Substitutions in a nanobody designed against a SnoaL-like protein

The target was a SnoaL-like domain-containing protein from Actinomycetes.

Target sequence: MTAATREVFERYHACWEARDPDRIAELHTADSVFHLHSGQAPVRGRAAVREAAAGMFALVPDLAFTFVSLRTGEDFWVVQWKLTGTSVSGAAVDVDLADFVVVENGAVKEKHSYVDGMAMQAALASPEAAGAETH

Starting nanobody, numbered sequentially along the chain: QVQLVESGGGLVQPRGSLRLSCAASGFTFSDAPMSWYRQAPGKEREMVSTIFVSGKVTNYSDSVKGRFTISRDNAKNTVYLHMNSLKPEDTAVYYCNANSDEPIPWGQGTQVTVSS

All structures and effects on binding described here were computed, and none was measured.

The first step, N59T in the nanobody's CDR2, was predicted to destabilize the complex. N59 had hydrogen-bonded to the backbone of target strand residues F65 and F67 and rested against the F67 side chain. The threonine variant could not be placed reliably on the target, so its contacts were unknown. The starting design was retained.

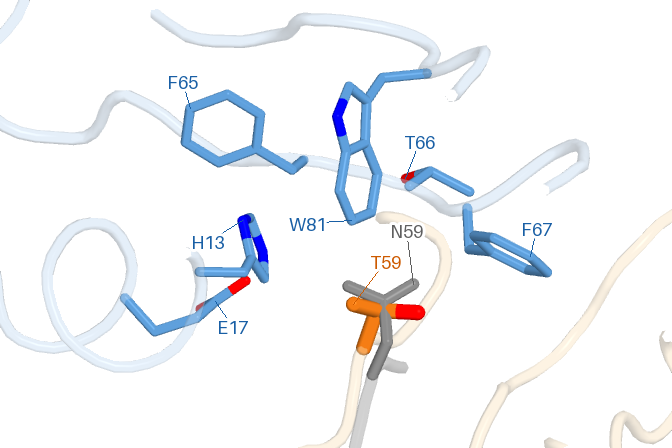
N59T near target F65, T66 and F67, with the old side chain in gray, the new one in orange and target residues in blue. Throughout, dashed lines are the polar contacts of just the one model drawn; a bond that most other predictions lack is treated as absent in the text.

P33L, in CDR1, was predicted to stabilize the complex. The proline had made no consistent contact, whereas leucine reached target R6 and F9 on a helix and F67 and L70 on a strand, probably covering nonpolar surface between the two. Nearby, binder F52 exchanged contact with target F67 for H13, and binder N99 gained a hydrogen bond to target R6. This became the best design so far.

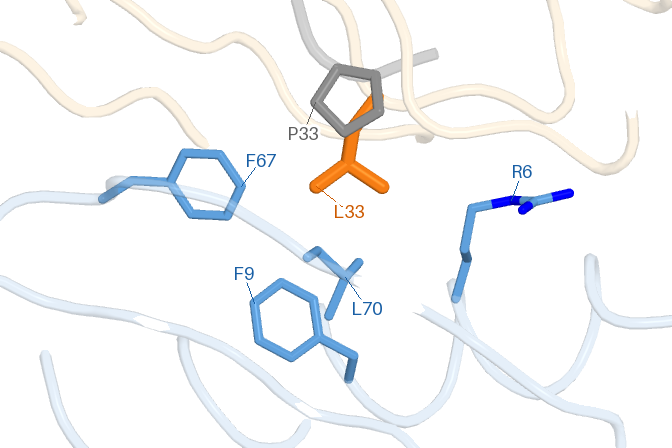
P33L with target R6, F9, F67 and L70.

In step 3, the CDR3 substitution D101Y was predicted to destabilize the complex greatly. D101 had formed a hydrogen bond with target T2 and a salt bridge with R6. A neutral tyrosine could not preserve that charge pairing, which may explain why no dependable binding geometry emerged. The aspartate was kept.

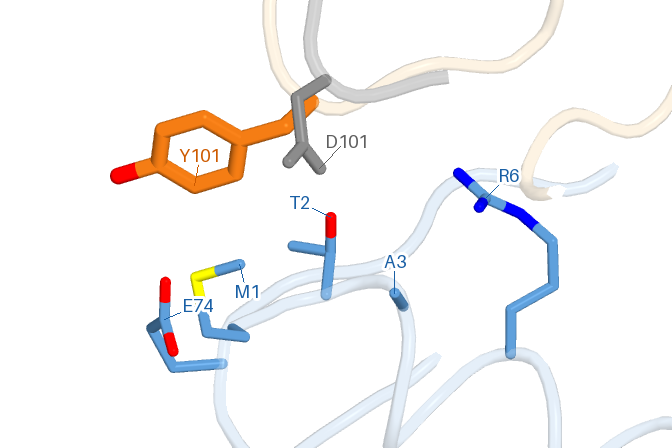
D101Y beside target M1, T2, A3 and R6.

Destabilization was also predicted for S100R in CDR3, which was dropped. The serine had only grazed target R6, and the arginine found no lasting partner. Binder N99 lost its hydrogen bond to R6, and binder L33 lost contact with target F9. A positive charge so near R6 may have been unfavorable.

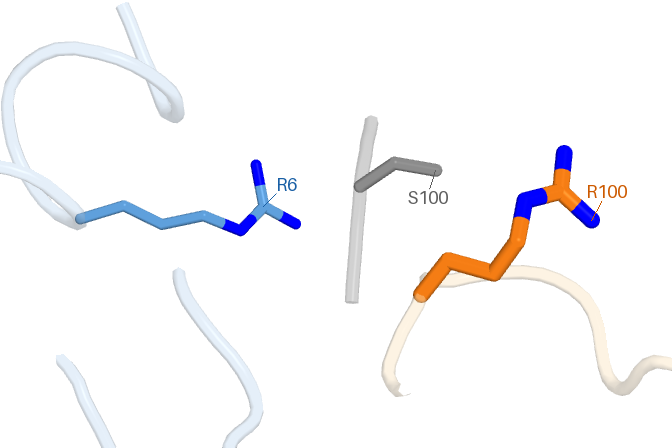
S100R and target R6.

Step 5 combined L33V with S54F in CDR2 and was predicted to destabilize the complex markedly. Valine shortened the side chain that had bridged the target's helix and strand, while phenylalanine removed a hydroxyl hydrogen-bonded to target E10. The variant's placement was uncertain and either change could have been responsible. Neither was adopted.

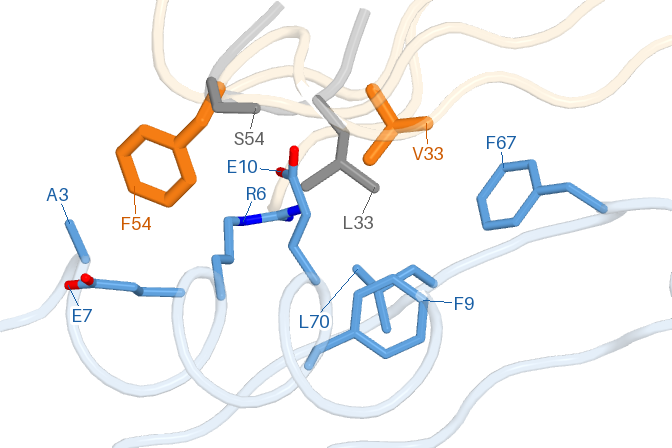
L33V and S54F among target R6, F9, E10, F67 and L70.

For D31T in CDR1 together with D101S, the prediction was a much less stable complex. D31 had touched target A3 and hydrogen-bonded to R6 through its own backbone, and D101 had paired with the charge of R6. Removing both acidic groups near this arginine was a plausible cause, although the model was too uncertain to show new contacts. Both aspartates stayed.

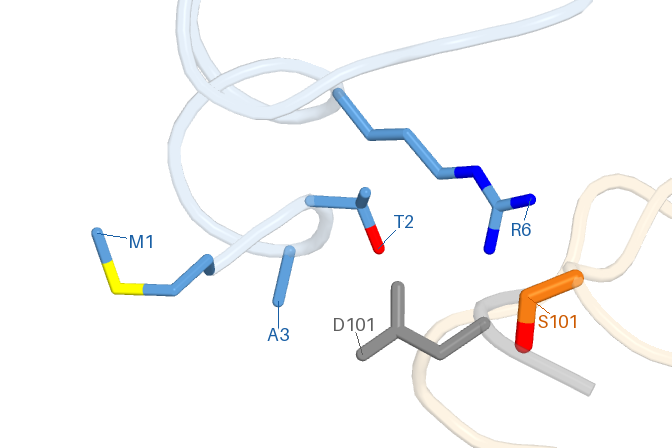
D101S near target M1, T2, A3 and R6.

Step 7 paired V53A and N59T, both in CDR2, and was predicted to stabilize the complex greatly. A53 preserved the valine's contact with target R6 and its backbone hydrogen bond to E10. T59 gave up the hydrogen bond to target F65 but kept the one to the F67 backbone, and lay against F65, T66 and F67. Elsewhere in the binder, D31 gained a salt bridge with target R6, the Y60 backbone bonded to target T66, and V57 shifted from target E10 to A14, while L33 left F9.

The smaller alanine may have let the loop settle differently. However, V53A was never tested alone, and the earlier N59T variant had lacked L33, so the gain could not be assigned to one substitution. Both joined P33L in the best design so far.

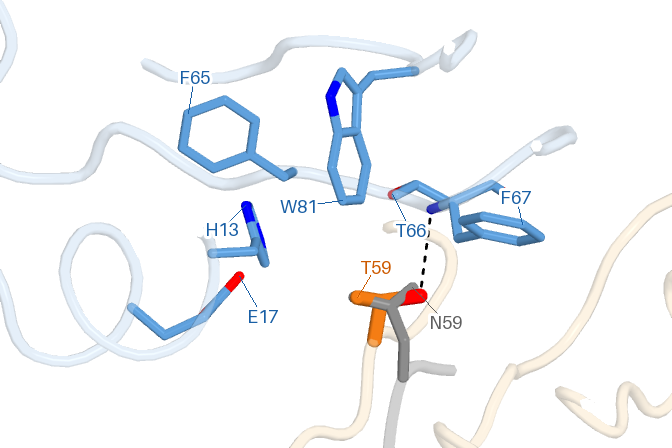
N59T beside target F65, T66, F67 and W81.

T50S with F52Y, again in CDR2, was predicted to cause a large destabilization. T50 had leaned on target F67, and F52 on F9, E10 and H13. The pair removed a methyl group from one contact and added a hydroxyl to the other, perhaps making a closely fitted patch too polar. No reliable arrangement was obtained, and both were discarded.

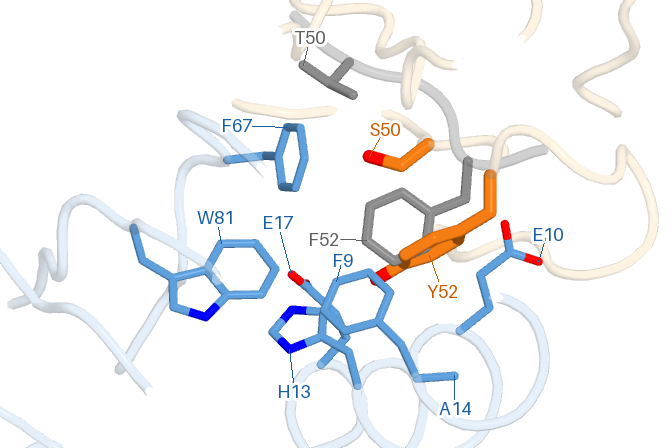
F52Y and T50S with target F9, E10, H13 and F67.

In step 9, F52R and the CDR3 substitution N99V were predicted to leave the complex far less stable. Arginine replaced the ring that had lain against the target helix. Valine lacked the amide of N99, which had hydrogen-bonded to the backbone of target L70 while contacting F67 and L70. The variant had no well-defined position, leaving the two effects unresolved, and was set aside.

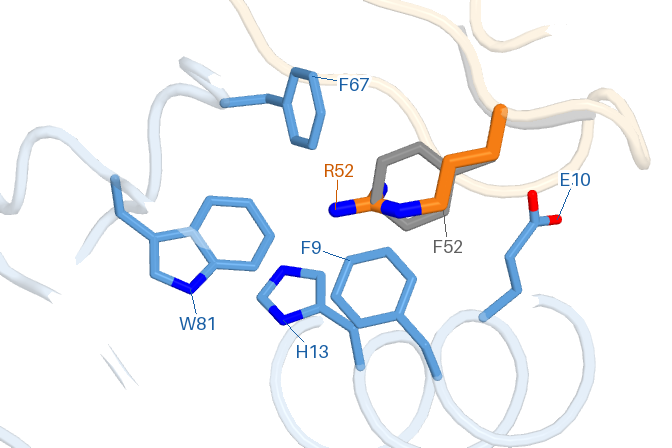
F52R, with the variant laid onto the earlier design's pose, near target F9, E10, H13, F67 and W81.

A large loss of stability was predicted when T50M was combined with N99W. Both original residues had sat against target F67, and both replacements were considerably bulkier. Crowding, or loss of the asparagine's bond to the target backbone, could account for the result, but the modelled complex was too doubtful to tell. T50 and N99 were retained.

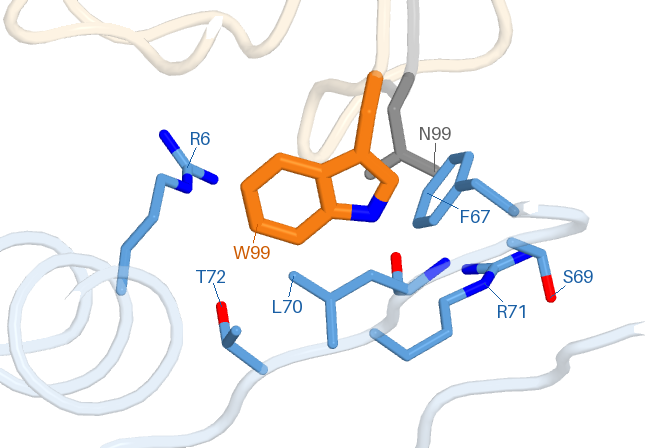
N99W near target F67, S69, L70 and R71.

F52W, tested alone in step 11, was predicted to destabilize the complex severely and was not kept. Tryptophan preserved the aromatic character of the residue facing target F9, E10 and H13, yet gave no trustworthy placement. This suggested a site suited to the size and shape of phenylalanine, consistent with the steps containing tyrosine and arginine there.

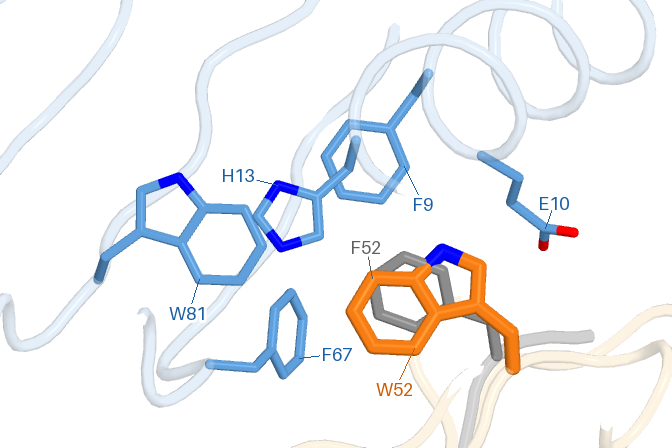
F52W among target F9, E10, H13, F67 and W81.

Step 12 introduced L33A and D101I, which were predicted to destabilize the complex substantially. Alanine still touched target F67 but no longer reached R6. D101 had no steady partner in the best design so far, and isoleucine gained contact with target R71. However, binder D31 and T59 lost their hydrogen bonds to target R6 and F67, respectively, and binder F52 moved off target H13. The smaller residue at 33 may have let the interface shift, though its effect was not isolated. The pair was rejected.

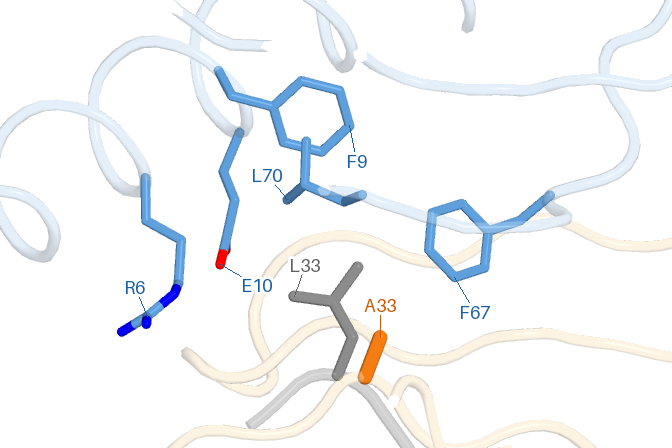
L33A with target R6, F9, E10, F67 and L70.

The prediction for L33D with V57L in CDR2 was likewise a strong destabilization. D33 formed a salt bridge with target R6, but gave up the leucine's contact with F67 and lay near the like charge of E10. Binder D31 lost its own salt bridge and hydrogen bond to R6, so one charge pair had merely replaced another. L57 reached target E10 and H13 as well as A14, while binder F52 lost H13. Neither substitution was carried forward.

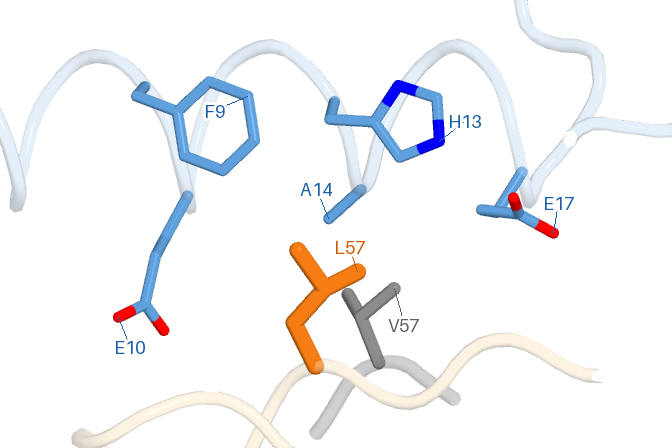
V57L beside target E10, H13 and A14.

N99D, in step 14, was predicted to destabilize the complex greatly despite the similar shapes of the two residues. Aspartate kept a hydrogen bond to the target L70 backbone and contact with F67, but no longer nestled against L70. Farther away, the salt bridge from binder D31 to target R6 and the side-chain bond from binder S54 to target E10 disappeared. A charge was probably costly beside these nonpolar residues, and asparagine remained.

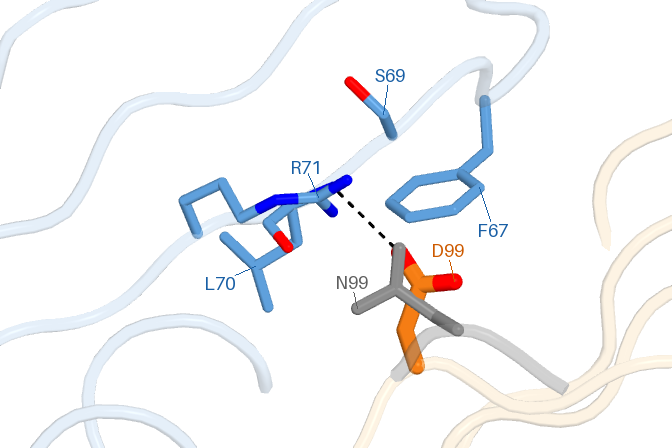
N99D with target F67, S69, L70 and R71.

Combining S54K and T59L was predicted to make the complex much less stable. Lysine offered a charge complementary to target E10 but removed the serine hydroxyl bonded to it, and leucine could not reproduce the threonine's side-chain bond to the target F67 backbone. With the binding geometry in doubt, the cause remained open. Both were dropped.

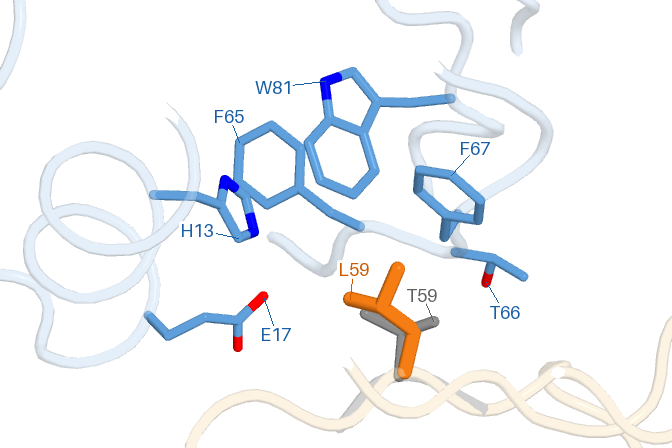
T59L, with the variant laid onto the earlier design's pose, near target F65, T66 and F67.

In step 16, S54E and T58R in CDR2 were predicted to stabilize the complex. E54 kept the backbone hydrogen bond to target E10, but lost the serine's side-chain bond and brought a like charge close to E10. Position 58 had no consistent target contact before or after. Binder F52 regained contact with target F67, but the contacts did not otherwise explain the gain. The pair was carried into the best design so far.

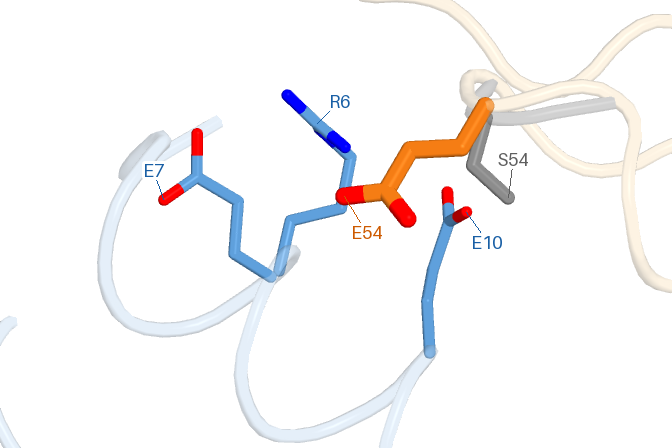
S54E near target R6, E7 and E10.

L33E with E54R was predicted to destabilize the complex markedly, although both charges appeared complementary to the target. E33 touched target R6 and F67 and formed a salt bridge with R6. R54 kept the backbone bond to target E10 and lay against it without forming a salt bridge. Meanwhile, binder D31 and D101 lost salt bridges with target R6 and R71, respectively. As with L33D, an acid at 33 may have competed with D31 for R6. The variant was not adopted.

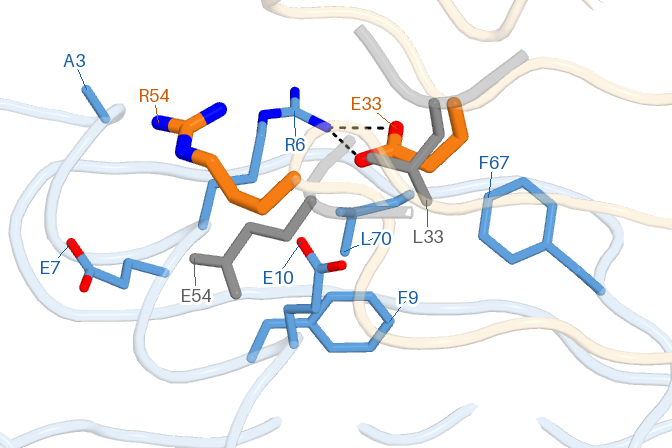
L33E and E54R among target R6, F9, E10, F67 and L70.

Step 18, N99H, was predicted to destabilize the complex. Histidine still touched target F67 but lost both the contact with L70 and the hydrogen bond to its backbone. The ring presumably could not match the geometry of the amide, and N99 was kept.

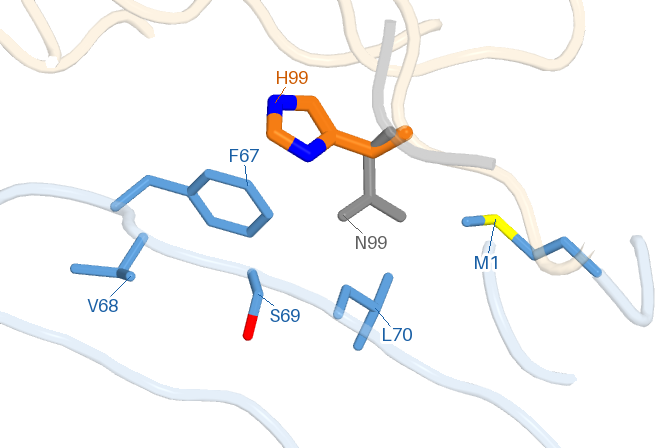
N99H beside target F67, V68, S69 and L70.

The best design overall came from step 16 and carried P33L, V53A, S54E, T58R and N59T. Its interface was modelled with confidence, and its complex was predicted to be far more stable than the starting one.

Final nanobody: QVQLVESGGGLVQPRGSLRLSCAASGFTFSDALMSWYRQAPGKEREMVSTIFAEGKVRTYSDSVKGRFTISRDNAKNTVYLHMNSLKPEDTAVYYCNANSDEPIPWGQGTQVTVSS

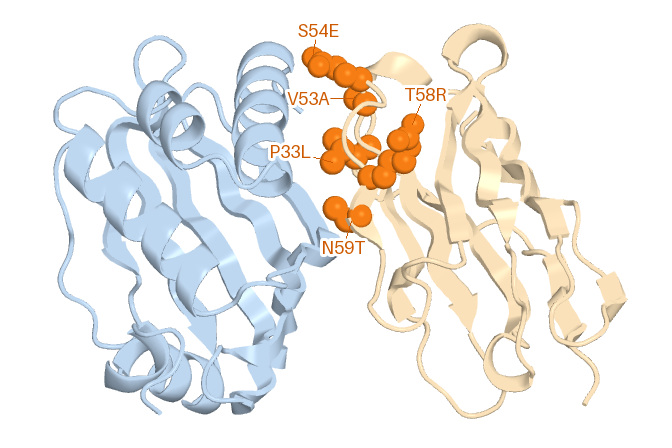
The final complex, with the target in pale blue, the nanobody in pale orange and side chains differing from the start as orange spheres.

Overall, the predictions favored closely fitted, uncharged side chains around target F67 and the adjacent helix. These were leucine at binder position 33 against target R6 and F67, phenylalanine at 52 against target F9, E10, H13, F67 and W81, and the retained M47 and T50 against F67. Along the target strand they favored small, neutral hydrogen-bonding residues: asparagine at binder 99 for the L70 backbone and, when accompanied by L33 and A53, threonine at 59 for the F67 backbone. The preferred design also paired binder D31 and D101 with target R6 and R71, and engaged target E10 through the backbone of binder 53 and 54.

The predictions argued against a larger ring at binder 52, a charged or bulkier residue at 99, and arginine at 100. Smaller or acidic residues at 33 and basic residues at 54 also fared poorly, though only in combinations. An added salt bridge or a broader contact was no assurance of a predicted gain when existing interactions were lost along with it.